Antibody mutations against a Microcella thioredoxin family protein

The target is a thioredoxin family protein from Microcella, possibly a single domain of it.

Target sequence: MPEQITIEVVHIDECPNWAETAEDLRGLLAELGRDDLDVDVRRVTTGNEALAAGFAGSPTILIDGDDPFPHGEPTGELACRVYVTEAGLRGRPSREQLRALLAEHLGA

Starting antibody Fv, with heavy (HC) and light (LC) chains each numbered sequentially: VH: QVQLKESGPGLVAPSQSLSITCTVSGFSLTIYVIHWVRQPPGKGLEWLGVIAFQNETFYNSALMSRLSINRDNSKSQVFLKLNSLQTDDTAIYYCARDGEGDNPGMAYWGQGTLVTVSA VL: DIQMTQSPASLSASVGETVTITCRASENIDDYLAWYQHKQGKSPQLLVYNAINLAEGVPSRFSGSGSGTQFSLKINSLQPEDFGSYYCQHSNSVSFTFGGGTKLEIK

The two are predicted to dock like this:
């Protein structure tokens, strides 16, 4: 049986980087031969929704419900998020960071 | 309208601490990050640091032992503190808003505040 | 840390001339490079972001070029308001280092 994981992108409207993040995740899954896995996108609008969703700034990426990036403690603050990438500070993970994440969880 | 304004002490003695407040309006600190930059007299621009969402800070390595940046989102304020002042810390201090996403640069700046470190 | 070397340190030119200022990074920074203008008594002004894109309101006589480690700012047909200092800055790390600056003076 192929490895099964859940992938969720949690976001707010004010921080639009979630769309490109979800697109990169879907493209990487296809490259890995795993386009059978869905990337679920979850919009939050209140602090209570954010806490319940495990939101840690937009976009938050959850693999099997866990945030694999630094500063992943859930928050009710509806804010953007900064990621440290190979290209410095960015508002989302790089495509290479997402590739490494998926490879780790899918055994590639 | 996007605005940033620095408020600082003007004159400070050596060995003391400098505190500057950047008050922002027209945007939310939950959506944009603030940098601190200074210019000593007759010298170029020097990046000091940035405070990111969830209060993560990144500093100029030459100054990081003396520098701290904090913020209060409810007051729309960002704070710079520089300890153990020397006369070569004399400069105009600026706060600036970085752009959203993939690096639009520091398009909005405060007017700057001159801090003189002198006995 | 990434070092930014700017040249020339100063430059004299006349109104109507075309000038070029260069910036070299100590390691590859792709296109994560900005140019700023800074006139004495004023706040810095963003001119170019991502190496080639003009910021809002910047005249088309300004242009940026380059990638990797070598970058240029070109100013066509200098105007009186263009005299002042120019800085490059990278954003390809957790620090945001400025170049040493170029002072552009009227001849």
């Amino acid at each position: 049986m192929p490895e099964q994981i859940t992938i969720e992108v949690v976001h707010i409207d004010e921080c639009p980087n979630w769309a490109e993040t979800a697109e990169d995740l879907r493209g990487l899954l296809a490259e890995l031969g795993r386009d059978d896995l869905d990337v679920d996108v979850r919009r939050v609008t209140t602090g209570n929704e954010a806490l319940a969703a495990g939101f840690a700034g937009s976009p938050t990426i959850l693999i099997d419900g866990d945030d694999p990036f630094p500063h992943g403690e859930p928050t009710g603050e509806l804010a953007c998020r900064v990621y440290v990438t190979e290209a410095g500070l960015r508002g989302r993970p790089s495509r290479e960071q997402l590739r490494a994440l998926l490879a780790e969880h899918l055994g590639a | 309208q996007v605005q940033l304004k620095e408020s600082g002490p003007g004159l400070v003695a050596p060995s003391q601490s400098l505190s500057i407040t950047c008050t922002v309006s027209g945007f939310s600190l939950t959506i944009y990050v603030i940098h601190w930059v200074r210019q000593p007299p007759g010298k170029g621009l020097e990046w000091l640091g940035v405070i990111a969402f969830q209060n993560e800070t990144f500093y100029n390595s030459a100054l990081m032992s003396r520098l701290s940046i904090n913020r209060d989102n409810s007051k729309s304020q960002v704070f710079l503190k520089l300890n153990s002042l020397q006369t070569d810390d004399t400069a105009i201090y600026y706060c600036a808003r970085d752009g959203e996403g993939d690096n639009p640069g520091m398009a909005y700046w405060g007017q700057g505040t001159l801090v003189t470190v002198s006995a | 840390d990434i070092q930014m070397t700017q040249s020339p340190a100063s430059l004299s030119a006349s109104v109507g001339e075309t000038v070029t200022i260069t910036c070299r990074a100590s390691e590859n920074i792709d296109d994560y490079l900005a140019w700023y203008q800074h006139k004495q008594g004023k706040s810095p002004q963003l001119l170019v972001y991502n190496a080639i894109n003009l910021a809002e309101g910047v005249p088309s006589r300004f242009s940026g070029s380059g990638s990797g480690t070598q970058f240029s700012l070109k100013i066509n047909s200098l105007q009186p308001e263009d005299f002042g200092s120019y800085y490059c800055q990278h954003s390809n790390s957790v620090s945001f280092t400025f170049g040493g600056g170029t002072k552009l003076e009227i001849k």

All structures and changes in binding described here are computed, and none has been checked by experiment.

Trial 1. Q: LC S91 hydrogen-bonds through its backbone to target R90, while LC S93 only grazes target A87, G88 and L89. What does LC S91W + LC S93L do? A: Predicted affinity falls sharply, and the starting design remains the baseline. LC W91 bonds to the target E86 backbone and rests against A87, and LC L93 reaches target V84. But the pose shifts, and HC F58 loses target V84. The larger side chains may fit only by displacing the antibody.

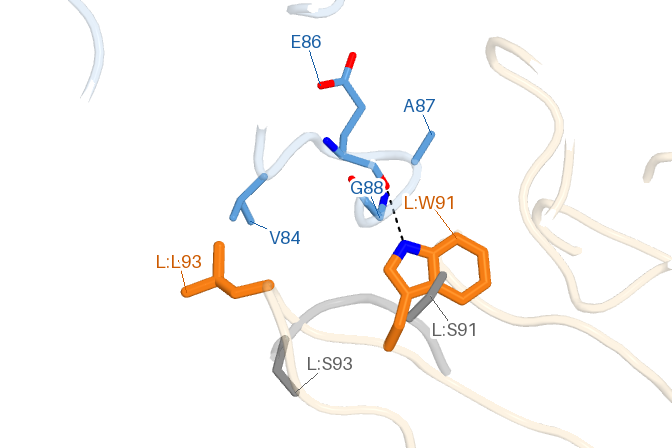
LC S91W + LC S93L near target V84, E86, A87 and G88, with the old binder laid onto the new pose, old side chains gray, new ones orange and target residues blue. Only one of the repeated predictions is pictured each time, with dashes for its possible hydrogen bonds; some don't hold up in repeat predictions, and the text doesn't count them.

Trial 2. Q: HC A52 sits against target V82, and LC S93 skims the target's 87–89 loop. How does HC A52Q + LC S93D fare? A: The pair is predicted to be very damaging and is dropped. HC Q52 still meets target V82, while LC D93 touches target L89 and forms a salt bridge with R90. These contacts do not explain the loss, though burying polar groups beside hydrophobic residues may be costly.

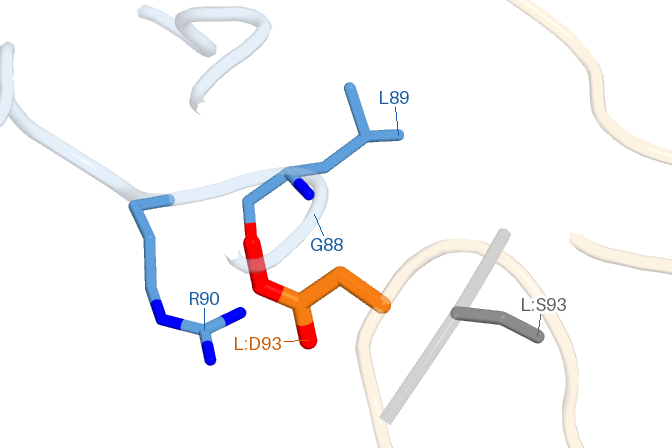
LC S93D with target G88, L89 and R90, the old binder laid onto the new pose.

Trial 3. Q: HC D102 lies close to target E20, another negative charge, and LC N92 leans on target A87. What follows from HC D102N + LC N92Y? A: Predicted affinity rises, and this becomes the baseline. HC N102 hydrogen-bonds to target N17 and E20. LC Y92 keeps target A87 and adds a backbone-to-backbone bond with G88, although HC Q54 loses its bond to target A56. Relief of charge repulsion is a plausible reason, but either mutation could contribute.

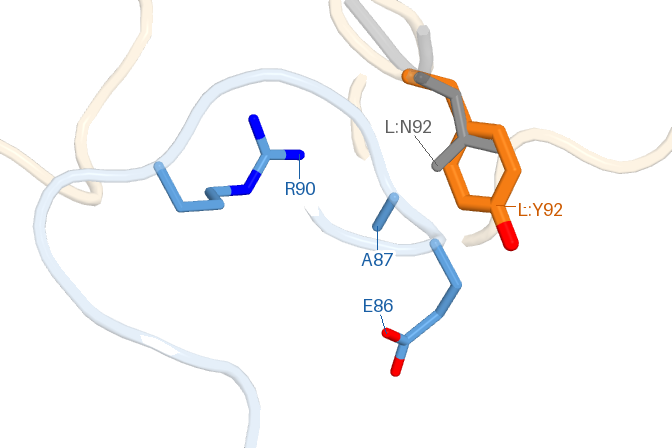
LC N92Y with target E86, A87 and R90.

Trial 4. Q: With HC A52 against target V82 and LC S93 hardly engaging target A87, G88 and L89, what about HC A52T + LC S93G? A: Computed binding goes down steeply, so the baseline stands. HC T52 keeps target V82. LC G93 makes a backbone bond with target L89, but LC Y92 loses its bond with target G88. Glycine may loosen this CDR-L3 loop, or threonine may crowd a site suited to alanine.

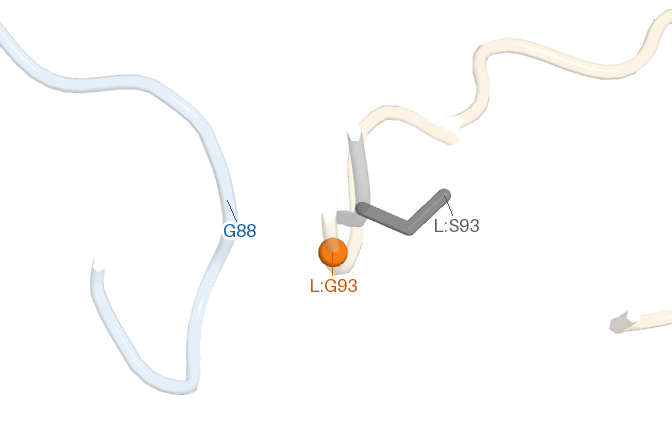
LC S93G beside target G88.

Trial 5. Q: HC F53 covers target C80, R81 and V82, while HC G101 just brushes target N17 and G91. Where does HC F53P + HC G101I lead? A: It is predicted to be advantageous, and both mutations join the baseline. HC P53 retains only target C80, but HC I101 lies against target L89 and R90, and HC N102 gains a bond to the target G91 backbone. Isoleucine probably adds hydrophobic burial where glycine offered none, and proline may stiffen CDR-H2. Their shares cannot be separated.

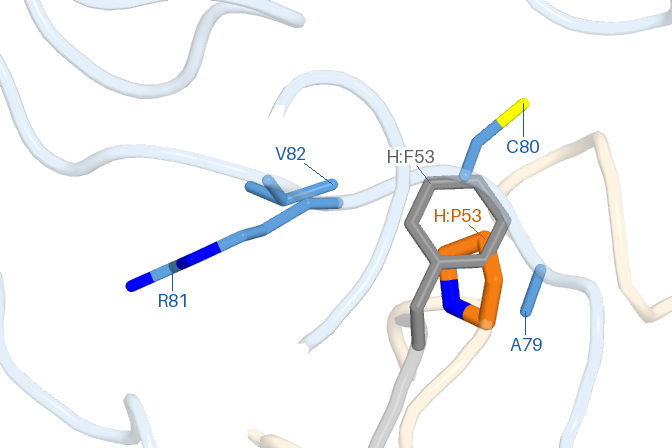
HC F53P with target A79, C80, R81 and V82.

Trial 6. Q: HC T30 touches target A79 and pairs backbones with C80. HC N102 bonds to target N17 and the G91 backbone. What comes of HC T30Y + HC N102S? A: The pair is predicted to be tolerated, with essentially no change, and is not adopted. HC Y30 keeps the old contacts and adds target E77. HC S102 holds nothing consistently, and HC I101 loses target L89. Gains and losses may cancel, or being uncharged may matter more at HC 102 than hydrogen bonding.

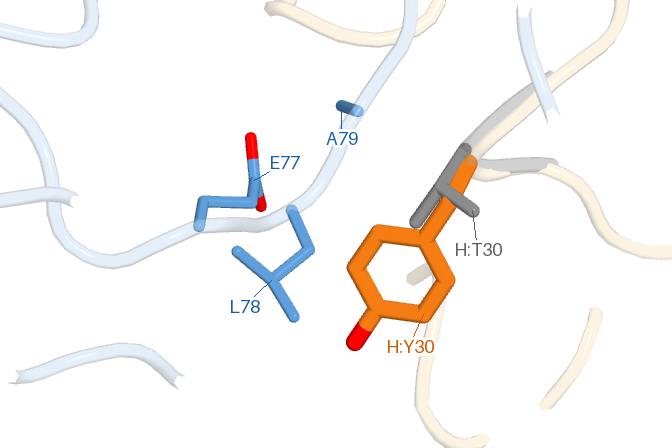
HC T30Y with target E77, L78 and A79.

Trial 7. Q: LC S91 makes its backbone bond to target R90, and LC V94 contacts both target V84 and L89. What is the effect of LC S91L + LC V94T? A: Predicted affinity decreases, and the baseline is kept. LC L91 no longer bonds to target R90, LC T94 holds only target V84, and the bond between LC Y92 and target G88 disappears. Threonine has valine's shape but trades a methyl for a hydroxyl, which probably suits this hydrophobic patch less well.

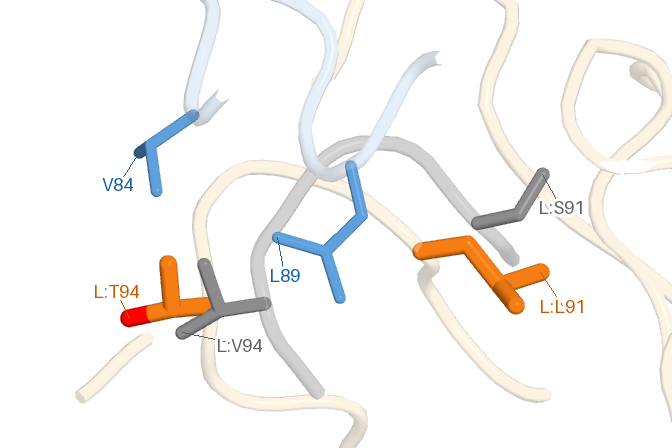
LC V94T + LC S91L with target V84 and L89.

Trial 8. Q: HC P53 rests on target C80, and LC S91 bonds to target R90. How does HC P53G + LC S91K compare? A: Computed binding goes down, so neither is kept. LC K91 preserves the backbone bond, but HC G53 scarcely reaches the target. HC E56 loses its bond to target H71, and HC N102 its bonds to target N17 and G91, despite new bonds to the target's L78 and A56 backbones. Added flexibility in CDR-H2, or a positive charge near target R90, could be responsible.

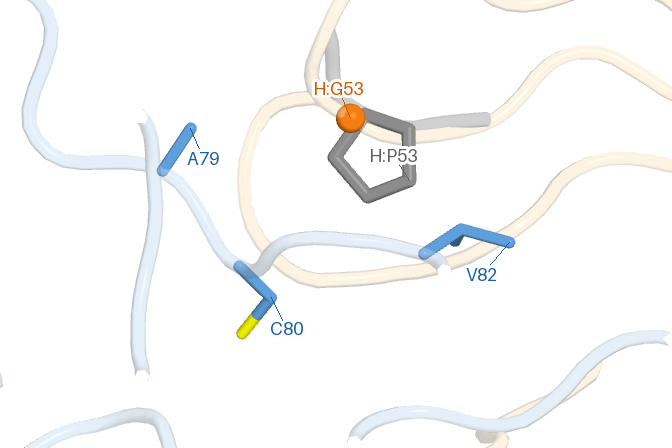
HC P53G with target A79, C80 and V82.

Trial 9. Q: HC I101 lies against target L89 and R90, and LC V94 spans target V84 and L89. What happens with HC I101K + LC V94A? A: Predicted affinity falls a long way, leaving the baseline in place. HC K101 finds no lasting partner, LC A94 reaches only target L89, and the bonds to target G88 and G91 vanish. Both mutations remove hydrophobic contact, the likely cost, and lysine may also be repelled by target R90.

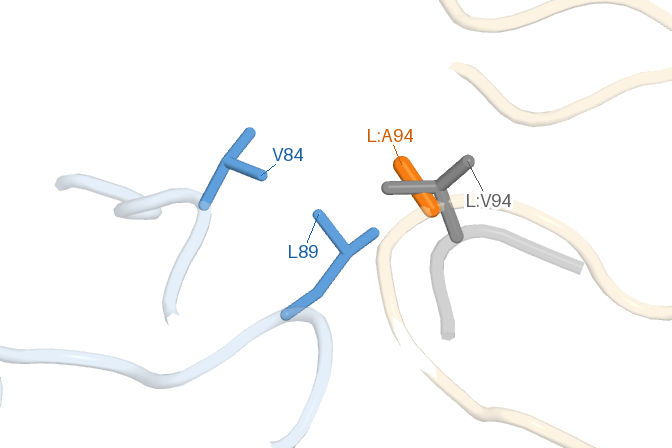
LC V94A with target V84 and L89.

Trial 10. Q: HC T30 meets target A79 and C80, and LC V94 meets target V84 and L89. What does HC T30M + LC V94W bring? A: It is predicted to be damaging and is set aside. HC M30 keeps the backbone bond to target C80 and adds E77, much as tyrosine did. LC W94 touches target L89 but loses V84. Tryptophan is the likelier cause, since none of the replacements for this valine holds both residues.

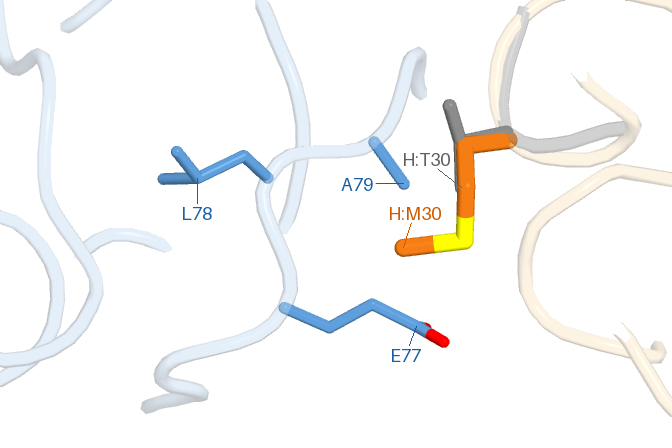
HC T30M with target E77, L78 and A79.

Trial 11. Q: HC V50 is only just within reach of target L89, and LC S93 skims target A87, G88 and L89. What results from HC V50F + LC S93Y? A: Predicted affinity decreases greatly, and the baseline is unchanged. HC F50 now presses on target L89, but HC F58 and HC I101 both lose that residue. LC Y93 makes only glancing contacts. The new phenylalanine seems to displace existing partners of target L89 instead of adding to them.

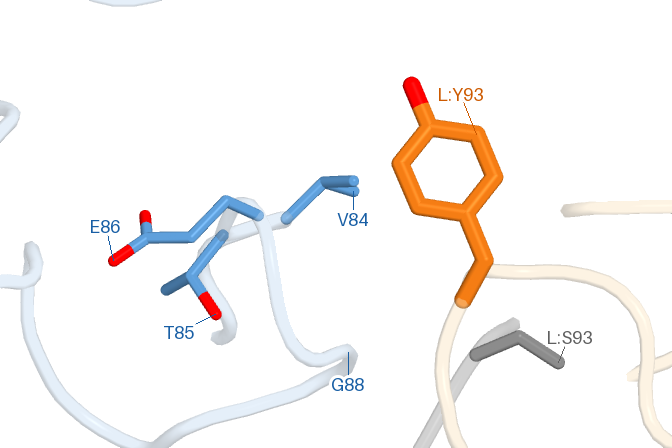
LC S93Y with target V84, T85, E86 and G88.

Trial 12. Q: HC F58 covers target V84 and L89, while LC S93 has little contact with the same loop. What about HC F58H + LC S93V? A: Computed binding goes down heavily, and the pair is discarded. Neither new side chain engages firmly. HC V50 gains target L89, but the antibody loses contacts with target H71, A87 and R90. The smaller, more polar histidine probably covers the hydrophobic patch poorly, though LC V93 may share the blame.

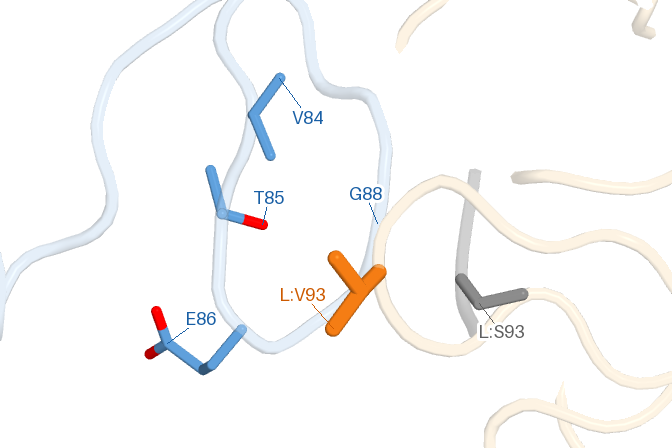
LC S93V with target V84, T85, E86 and G88.

Trial 13. Q: HC Q54 lies loosely near target A56, G57, T75 and their neighbors. LC Y92 touches target A87 and pairs backbones with G88. How does HC Q54M + LC Y92Q turn out? A: Predicted affinity increases, making this the baseline. HC M54 settles against target G57 and T75. LC Q92 keeps the target G88 bond and adds one to the E86 backbone, while LC Y32 loses target R90. Methionine may fill a space that glutamine used poorly, and the added hydrogen bond may help too.

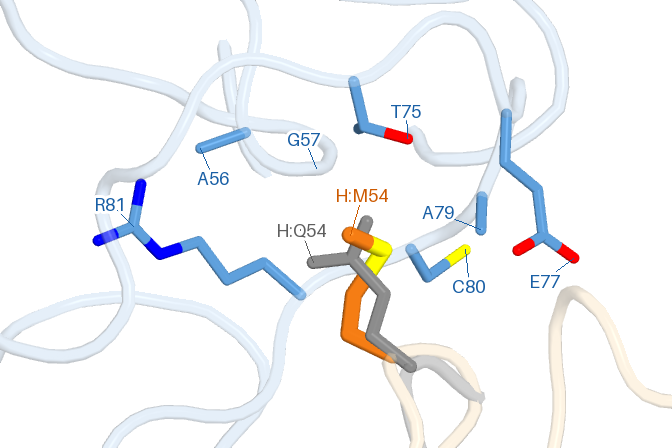
HC Q54M with target A56, G57, T75, E77, A79, C80 and R81.

Trial 14. Q: HC V50 grazes target L89, and LC S93 grazes target G88 and L89. What does HC V50I + LC S93F do? A: Predicted affinity falls, so the baseline holds. HC I50 reaches target L89 and LC F93 pairs backbones with it, but LC Q92 loses its bond to target G88. The same exchange occurred with glycine at LC 93, hinting that serine helps set the loop's shape, although it is never changed alone.

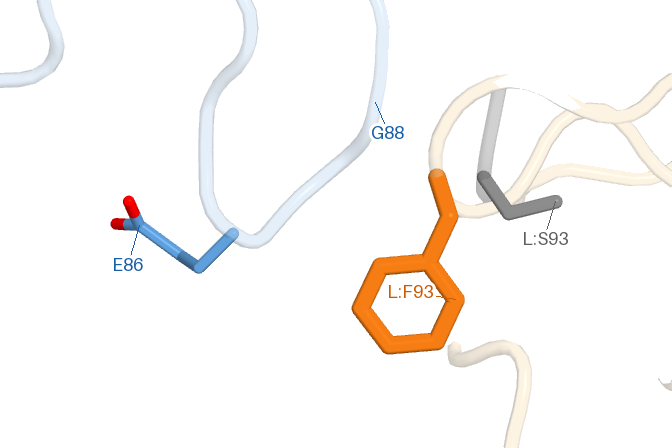
LC S93F with target E86 and G88.

Trial 15. Q: HC P53 sits on target C80, and HC P104 on target R90. What is the result of HC P53M + HC P104Q? A: The pair is predicted to be severely damaging and is not kept. HC M53 spreads over target C80, R81 and V82, but HC Q104 has no stable contact. HC I101 loses target L89 and R90, and HC N102 its bond to target N17. Proline at HC 104 may hold CDR-H3 in position, and wider contact at HC 53 does not appear to compensate.

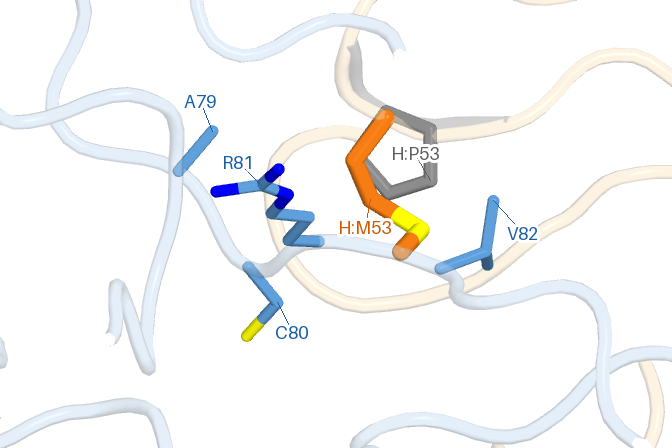
HC P53M with target A79, C80, R81 and V82.

The best design is the baseline from trial 13, carrying HC F53P + HC Q54M + HC G101I + HC D102N + LC N92Q. Its predicted affinity is far above that of the start, and its interface is modelled with confidence.

Final sequence: VH: QVQLKESGPGLVAPSQSLSITCTVSGFSLTIYVIHWVRQPPGKGLEWLGVIAPMNETFYNSALMSRLSINRDNSKSQVFLKLNSLQTDDTAIYYCARDGEINNPGMAYWGQGTLVTVSA VL: DIQMTQSPASLSASVGETVTITCRASENIDDYLAWYQHKQGKSPQLLVYNAINLAEGVPSRFSGSGSGTQFSLKINSLQPEDFGSYYCQHSQSVSFTFGGGTKLEIK

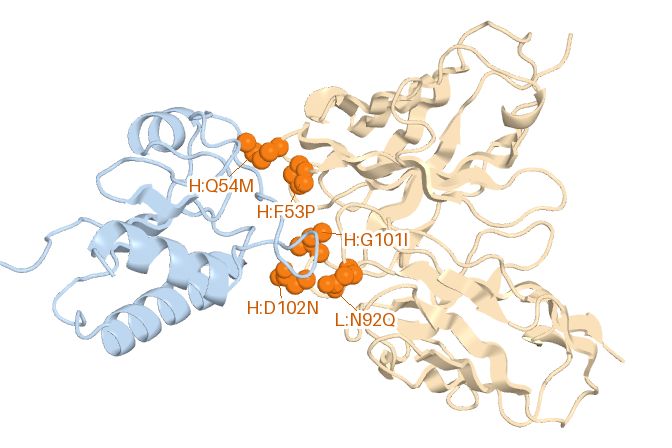
The whole final complex, with the target pale blue, the binder pale orange and side chains that differ from the start as orange spheres.

What does this target want from a binder? Mutations come in pairs, so preferences at single positions are inferred. The predictions favor well-fitted hydrophobic cover of target V84 and L89: phenylalanine at HC 58 and valine at LC 94 span both, with LC F96 and HC I101 also against L89. Target R90 is met by HC I101 and HC P104. Around target C80 and V82, the predictions favor small HC A52, rigid HC P53 and a backbone bond from HC 30, whose side chain seems less critical. Methionine suits HC 54, beside target G57 and T75.

Among polar contacts, they favor an uncharged HC 102 near target N17 and E20, and glutamine at LC 92 bonding to the target's E86 and G88 backbones. The final model also has HC E56 bonding to target H71 and HC R71 forming a salt bridge with target E77.

The predictions disfavor like charges close together, polar replacements on the hydrophobic patch, extra bulk at HC 50, HC 52 or LC 91, and loss of the prolines at HC 53 and HC 104. Every design that replaces LC S93 also loses predicted affinity, so a residue with little contact is not necessarily free to change.